# Reading a nanobody interface with a metallo-beta-lactamase domain protein

The starting design is a 125-residue nanobody that lies against its target side-on, using CDR3, part of CDR2 and a face of its framework. The target is a metallo-beta-lactamase domain-containing protein from a Gammaproteobacteria bacterium, and the sequence shown may be a single domain of it.

Target sequence: MFSGDTTTNDGLWNTLNNKPPFDMLIVEAAFSDADRELSIASRHYCPELLAADLLKLAHRPKIYLTHPKPGDEDTIFTECRAHLSGYDLHRLCAGDSFTL

Starting design: EVQLQASGGGFVQPGGSLRLSCAASGYTFSIYAIGWFRQAPGKEREFVSAIGIDGSGGTYYADSVKGRFTISRDNSKNTVYLQMNSLRAEDTATYYCAPMEFEGGFYFNPSSSYWGQGTQVTVSS

Co-folded model of the target and the binder:
Amino acid sequence: MFSGDTTTNDGLWNTLNNKPPFDMLIVEAAFSDADRELSIASRHYCPELLAADLLKLAHRPKIYLTHPKPGDEDTIFTECRAHLSGYDLHRLCAGDSFTL
Amino acid sequence: EVQLQASGGGFVQPGGSLRLSCAASGYTFSIYAIGWFRQAPGKEREFVSAIGIDGSGGTYYADSVKGRFTISRDNSKNTVYLQMNSLRAEDTATYYCAPMEFEGGFYFNPSSSYWGQGTQVTVSS
Repeated sequence: MFSGDTTTNDGLWNTLNNKPPFDMLIVEAAFSDADRELSIASRHYCPELLAADLLKLAHRPKIYLTHPKPGDEDTIFTECRAHLSGYDLHRLCAGDSFTL
Repeated sequence: EVQLQASGGGFVQPGGSLRLSCAASGYTFSIYAIGWFRQAPGKEREFVSAIGIDGSGGTYYADSVKGRFTISRDNSKNTVYLQMNSLRAEDTATYYCAPMEFEGGFYFNPSSSYWGQGTQVTVSS
């Protein structure tokens, strides 16, 4: 079973790299770089840590960023573009509450 | 192994609406996040929308469809829907649905062998 720790799991990257190329990767980038310590403590990415881990990915899918801390959305995306300048980055828009 | 079948495509004029269905066969549908994707001829497949396995998983949309498309699911019918409103010519594509794999905090699409036939949406005046 793979852990919930998204910032440091090298077994994860081996698993992803051994899959056939995939079209997209959705990842939470919850914190700005200014919140790096909280990012580490909560095991959710900030842009610097995300970029360091994405270097381990052999594939180059479209990267979709989600779940930014409210109020920091633009800062987080701007920092991600700076750290990941060679990647095809997109931000996702969260929808309204799910309803059936 | 889950197999998903997309249906409900058709021809529609700009500004019109269609509702696509993604129905599961086989395994229990309710434990998968589901994504909609589309591919126009000569273009790469692109993400359209996704829905999580419960209310806390939420819904997600590409910028190009936000406000026009609505994703929903009915777990009692093992079906995910994509309501497409205010359709534009650039929405013309083959639409696919697929379960989203989750690993280590990342969602990603399955391999190409999983995509099935899709359903054609053509928006033309």

Numbering runs sequentially along each chain and follows no antibody scheme. All structures and changes in binding described here are predictions, not measurements.

In CDR3, Tyr107 pairs its backbone with target Ile26, while Phe106 and Phe108 reach a hydrophobic patch around target Leu12, Leu16 and Leu25. Binder Glu101 forms a salt bridge with target Lys19, and binder Phe37, Phe47, Met100 and Asn109 gather around target Met24. Framework Tyr61 pairs its backbone with target Cys93.

Each candidate is made from the best design so far, called the template, and is compared with it.

## Gly55Phe

What does an aromatic ring do in place of this CDR2 glycine?

Result: The swap is predicted to be neutral. Neither residue makes lasting contact with the target, so the ring appears to have nothing to grip. The starting design remains the template.

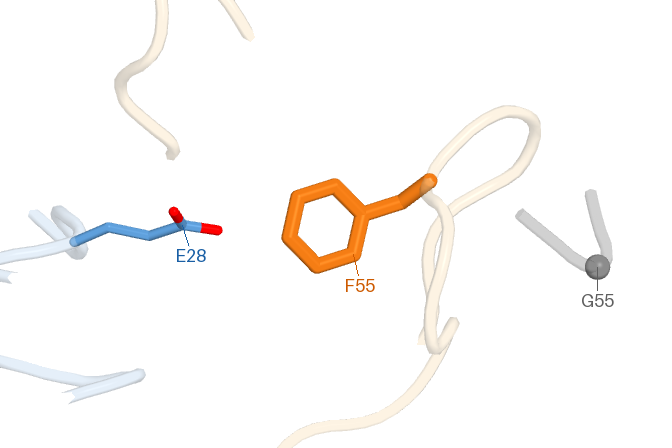
Gly55Phe near target Glu28, with the old binder overlaid on the new pose, the old side chain gray, the new one orange and the target's residues blue. Each close-up shows one of several predicted models, with close polar atoms joined by dashes; the discussion ignores those that don't recur across predictions.

## Phe108Trp and Asn109Ala

How does CDR3 fare with a larger ring at 108 and a trimmed side chain at 109?

Result: The pair is predicted to be deleterious and is dropped. In the template, Phe108 rests against target Leu16, Lys19, Phe22 and Leu25, and Asn109 hydrogen-bonds to target Asp23 and Met24. The candidate cannot be placed reliably, so crowding and lost hydrogen bonds are only possible explanations.

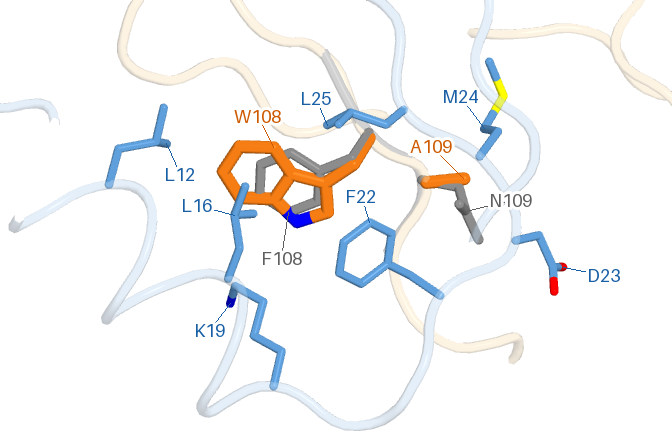
Phe108Trp and Asn109Ala with target Leu16, Lys19, Phe22, Asp23 and Met24.

## Glu103Gly

What follows from removing this CDR3 side chain?

Result: A deleterious effect is predicted, so Glu103 stays. The glutamate touches target Leu12, whereas the candidate's position on the target is uncertain. Glycine may forfeit that contact or leave the loop too flexible.

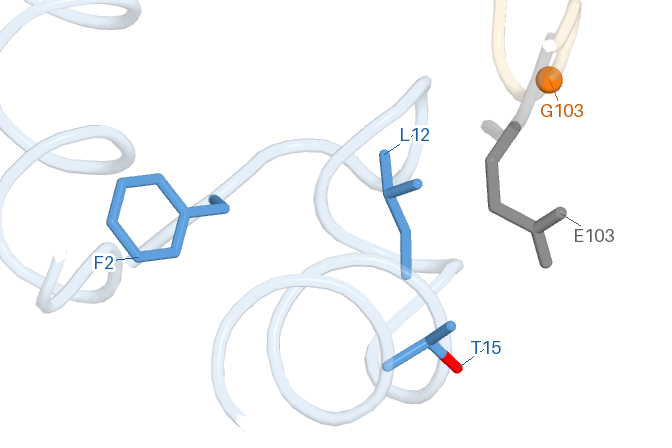
Glu103Gly with target Phe2, Leu12 and Thr15.

## Thr59Leu and Tyr107Asn

What happens when CDR2 gains a leucine and CDR3 trades a ring for an amide?

Result: Together the swaps are predicted to be deleterious, and neither is kept. Thr59 has a backbone bond to target Gly95 and touches target Phe98; Tyr107 pairs with and leans on target Ile26. No dependable model of the new complex emerges, and either swap could be responsible.

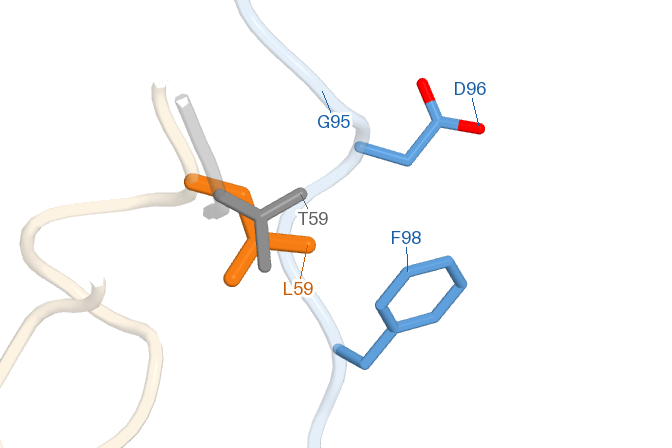
Thr59Leu with target Gly95, Asp96 and Phe98.

## Phe106Thr

How does a small, branched, polar residue compare with this CDR3 ring?

Result: The prediction is neutral, leaving the template unchanged. Threonine still meets target Leu12, Leu25 and Val27 but no longer reaches Trp13 or Tyr45. The ring's extra reach therefore seems dispensable.

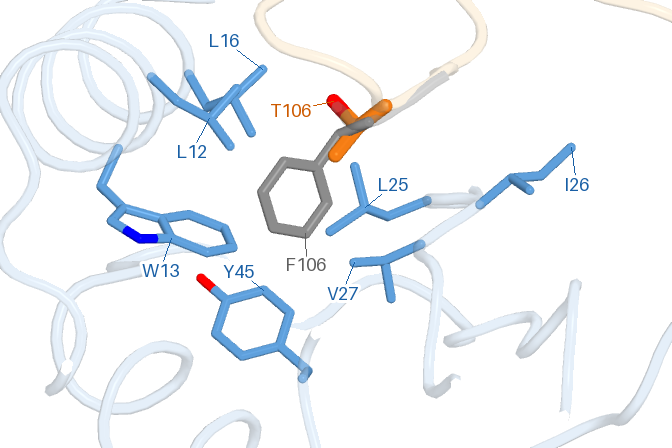
Phe106Thr with target Leu12, Trp13, Leu25, Val27 and Tyr45.

## Asn109His

What if the amide at CDR3 position 109 becomes an imidazole ring?

Result: This swap is predicted to be neutral and is not adopted. Like asparagine, histidine hydrogen-bonds to target Asp23 and lies against Asp23 and Met24. Its backbone pairs with both, and binder Ser111 gains contacts with target Phe22 and Asp23, without a net predicted advantage.

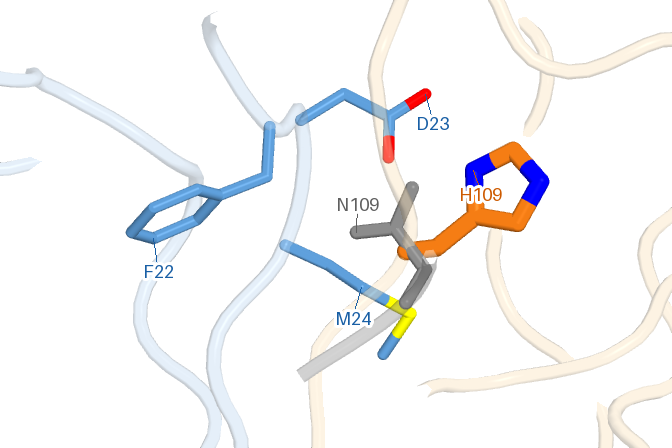
Asn109His with target Phe22, Asp23 and Met24.

## Gly55Leu and Phe106Leu

What do leucines at these CDR2 and CDR3 sites change?

Result: Their combined effect is predicted to be neutral, and the template stands. Position 55 still finds no steady partner. Leu106 retains target Leu12, Trp13, Leu25 and Val27 and gives up Tyr45, again suggesting that this patch does not require an aromatic residue.

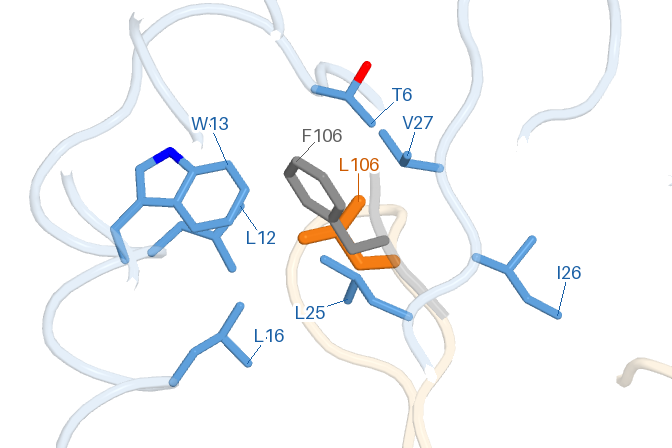
Phe106Leu with target Leu12, Trp13, Leu25 and Val27.

## Met100Leu

Does it matter whether this hydrophobic CDR3 side chain is straight or branched?

Result: Leucine is predicted to be beneficial. Both residues touch target Met24, so the contacts alone do not explain the gain. Being less flexible, leucine may lose less freedom when it settles there. Leu100 enters the template.

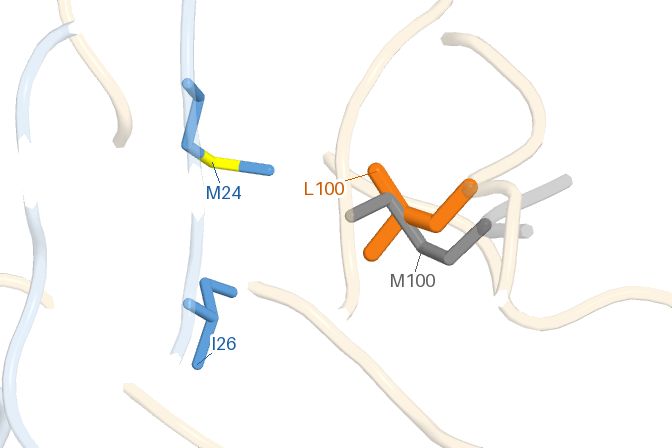
Met100Leu with target Met24 and Ile26.

## Phe106Val and Phe108Ile

How does the design respond when both of these CDR3 rings become branched aliphatic groups?

Result: The double swap is predicted to be beneficial. Val106 keeps target Leu25 and Val27, exchanging Trp13 and Tyr45 for Leu12, while Ile108 retains target Leu16, Lys19, Phe22 and Leu25. Binder Glu103 also gains a salt bridge to target Lys19.

Valine and isoleucine branch at the beta carbon and favor extended backbones, which may suit a segment running beside a target strand. This candidate does not separate their contributions, and both are carried forward.

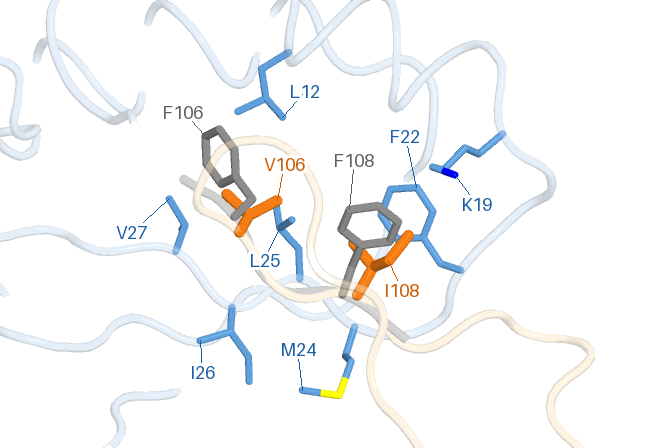
Phe106Val and Phe108Ile with target Leu12, Lys19, Phe22, Leu25 and Val27.

## Ser111Asp

What does a negative charge do near the end of CDR3?

Result: The change is predicted to be neutral, and serine is retained. Ser111 hydrogen-bonds to the backbone of target Pro21 and to target Asp23, whereas aspartate holds no stable contact. Repulsion from Asp23 could explain the separation, but the contacts do not show why it costs so little.

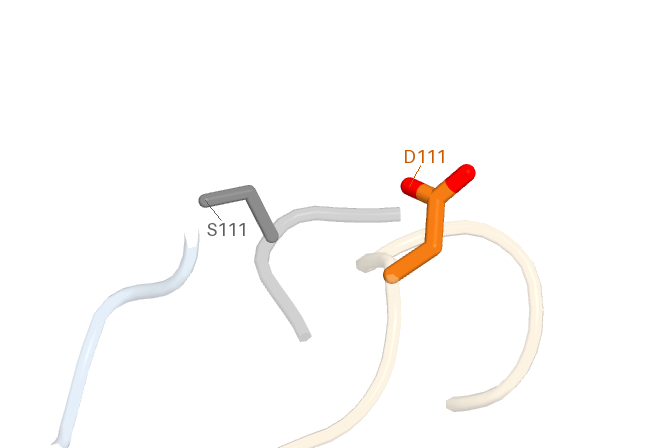
Ser111Asp with the old binder overlaid on the new pose and no target residue near enough to draw.

## Glu101Asp and Ser111Asn

What comes of shortening a CDR3 acid while placing an amide at 111?

Result: The combination is predicted to be strongly deleterious and is discarded. Asp101 loses the salt bridge to target Lys19, and Asn111 only grazes target Pro20 and Pro21, without serine's hydrogen bonds. Since Ser111Asp sheds those bonds harmlessly, the acid's shorter reach is a plausible cause, though neither swap is tested alone.

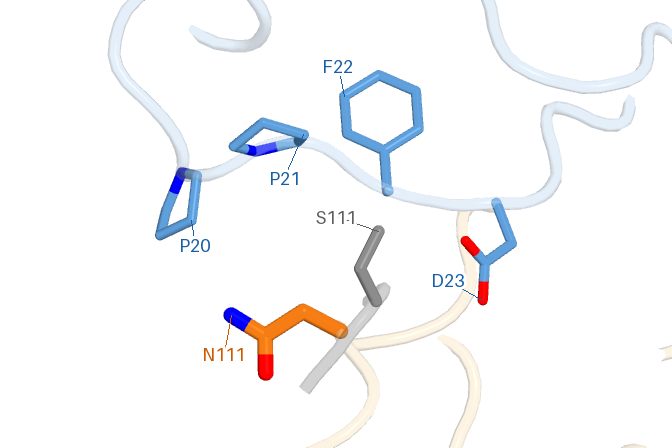
Ser111Asn with target Pro20, Pro21, Phe22 and Asp23.

## Asn109Leu

How does a nonpolar residue of similar size fare in place of this CDR3 asparagine?

Result: A beneficial effect is predicted, and Leu109 joins the template. Backbone pairing with target Asp23 and Met24 persists, as does contact with Met24, whose greasy side chain may be better matched by leucine. Elsewhere, binder Glu44 no longer sits close to the like-charged target Asp88, which could also help.

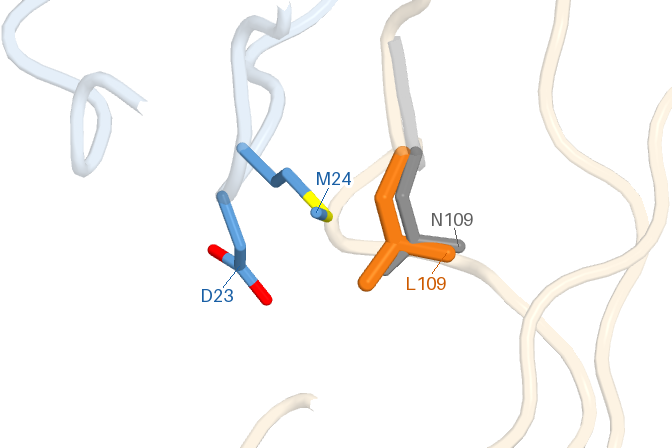
Asn109Leu with target Asp23 and Met24.

## Ser111Ile

What happens when this CDR3 serine gives way to a bulkier hydrophobic residue?

Result: Isoleucine is predicted to be deleterious, so Ser111 stays. It keeps the backbone pairing with target Pro21 and touches target Phe22 and Asp23, but lacks serine's other hydrogen bonds. Given the neutral aspartate swap, lost bonds seem an incomplete explanation; nonpolar bulk against the charged Asp23 may be the added cost.

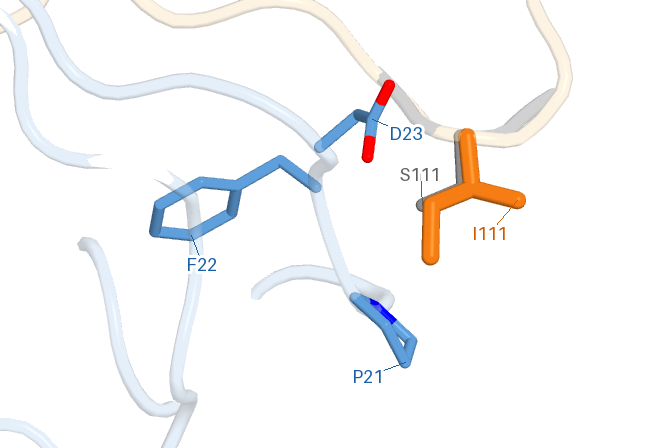
Ser111Ile with target Pro21, Phe22 and Asp23.

## Val106Phe

What does restoring the original ring at 106 do in the present template?

Result: The reversal is predicted to be deleterious. Phenylalanine adds target Trp13 and Tyr45 to valine's partners, yet binder Ile108 loses touch with target Leu16. The ring may disturb its neighbor's fit, so a wider footprint need not be a better one. Val106 is kept.

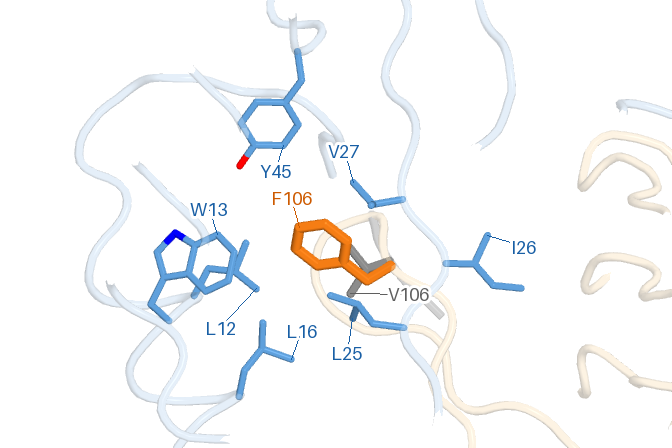
Val106Phe with target Leu12, Trp13, Leu16, Leu25, Val27 and Tyr45.

## Ile108Phe and Leu109Asn

How does the template respond when these CDR3 neighbors return to their starting identities?

Result: This pair is predicted to be deleterious and is set aside. Phe108 adds target Leu25 and Asn109 bonds to the side chain of target Asp23. However, binder Glu103 loses its salt bridge to target Lys19, and binder Ser111 its backbone pairing with target Pro21. Losing Leu109 could account for the outcome alone, so the role of 108 is unresolved.

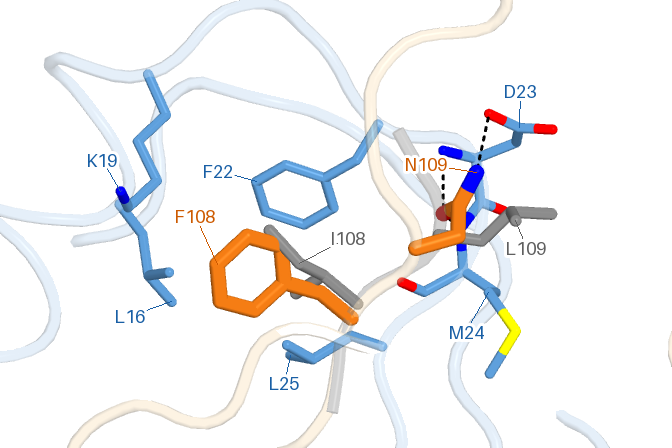
Ile108Phe and Leu109Asn with target Leu16, Lys19, Phe22, Asp23, Met24 and Leu25.

## Leu109Phe

What if position 109 stays hydrophobic but becomes aromatic?

Result: The predicted effect is strongly deleterious, and Leu109 remains. Phenylalanine preserves the backbone bonds and the contact with target Met24. Binder Ser111 no longer rests on target Pro21, while binder Thr59 picks up target Asp96. These modest shifts hardly explain so large a drop, although the ring, bigger than the tolerated histidine, may fit poorly.

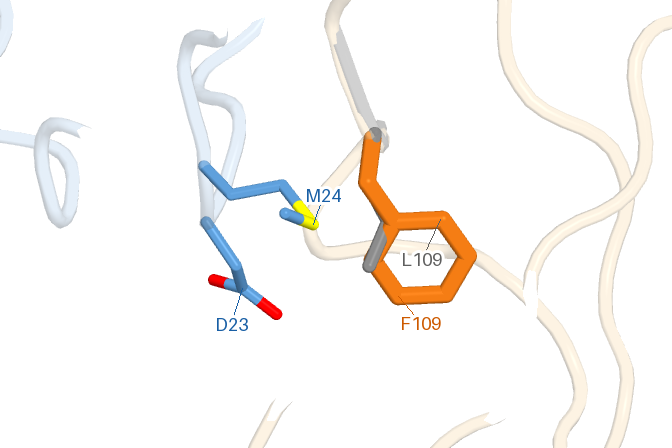
Leu109Phe with target Asp23 and Met24.

## Ser30Asp

Does an added acid in CDR1 alter predicted binding?

Result: The swap is predicted to be neutral and is not carried forward. Neither serine nor aspartate engages the target steadily, consistent with a site outside the interface.

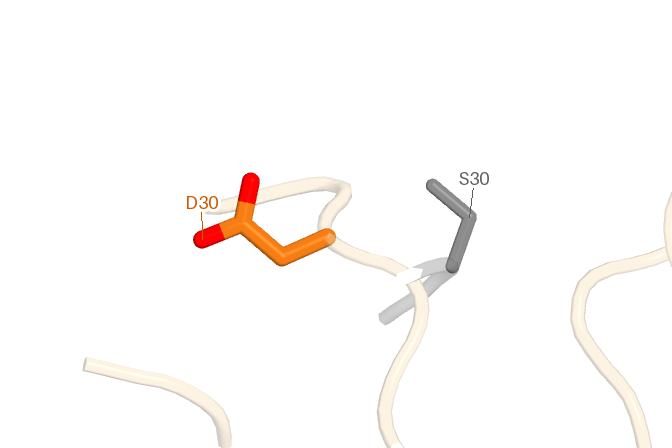
Ser30Asp with the old binder overlaid on the new pose and no target residue within drawing range.

## Thr59Tyr and Leu109Asn

What results from a tyrosine in CDR2 combined with asparagine at 109?

Result: The swaps are jointly predicted to be deleterious, and the template holds. Thr59 bonds to the backbone of target Gly95; Tyr59 pairs with that backbone and also lies against the glycine. Asn109 keeps leucine's partners. Because leucine already outperforms asparagine as a single swap, the drop cannot be pinned on tyrosine.

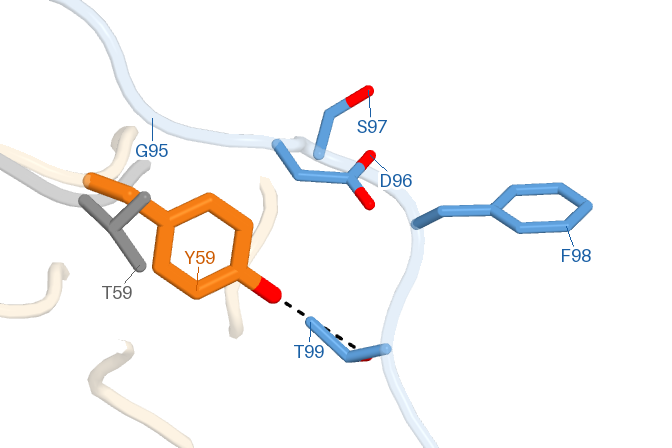
Thr59Tyr with target Gly95, Asp96 and Phe98.

## The final design and what the target favors

The best design carries Met100Leu, Phe106Val, Phe108Ile and Asn109Leu. It is predicted to bind far better than the starting design, and its interface is modelled with confidence.

Final sequence: EVQLQASGGGFVQPGGSLRLSCAASGYTFSIYAIGWFRQAPGKEREFVSAIGIDGSGGTYYADSVKGRFTISRDNSKNTVYLQMNSLRAEDTATYYCAPLEFEGGVYILPSSSYWGQGTQVTVSS

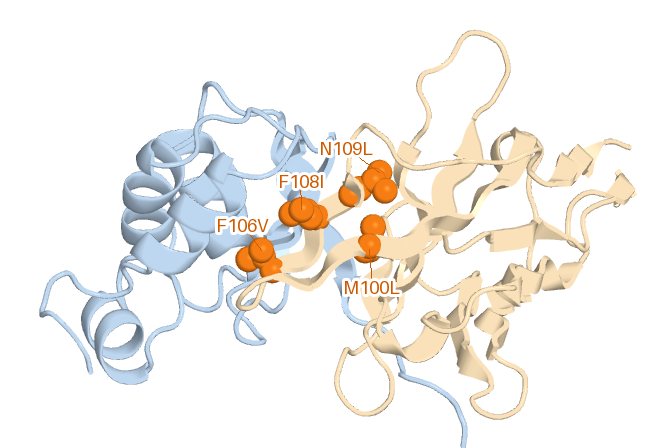
The whole final complex, with the target pale blue, the binder pale orange and the side chains that differ from the start as orange spheres.

The predictions favor a CDR3 that pairs its backbone with the target: binder Tyr107 with Ile26, Leu109 with Asp23 and Met24, and Ser111 with Pro21. They also favor compact aliphatic side chains, with leucines at 100 and 109 against target Met24 and valine at 106 against target Leu12, Leu16, Leu25 and Val27. Isoleucine at 108 fits this pattern, though its own contribution is never isolated.

Around that core, the favored design keeps Glu101 and Glu103 within reach of target Lys19, and a small polar residue at 111. Framework Phe37, Phe47, Tyr60 and Tyr61 supply aromatic contacts, and Glu44 pairs with target Lys62, but no swap tests them.

The predictions argue against phenylalanine at 109 above all, and against restoring it at 106, glycine at 103, isoleucine at 111, and aspartate at 101 combined with asparagine at 111. The swaps tried at 30 and 55, which make no steady contact with the target, offer no predicted gain.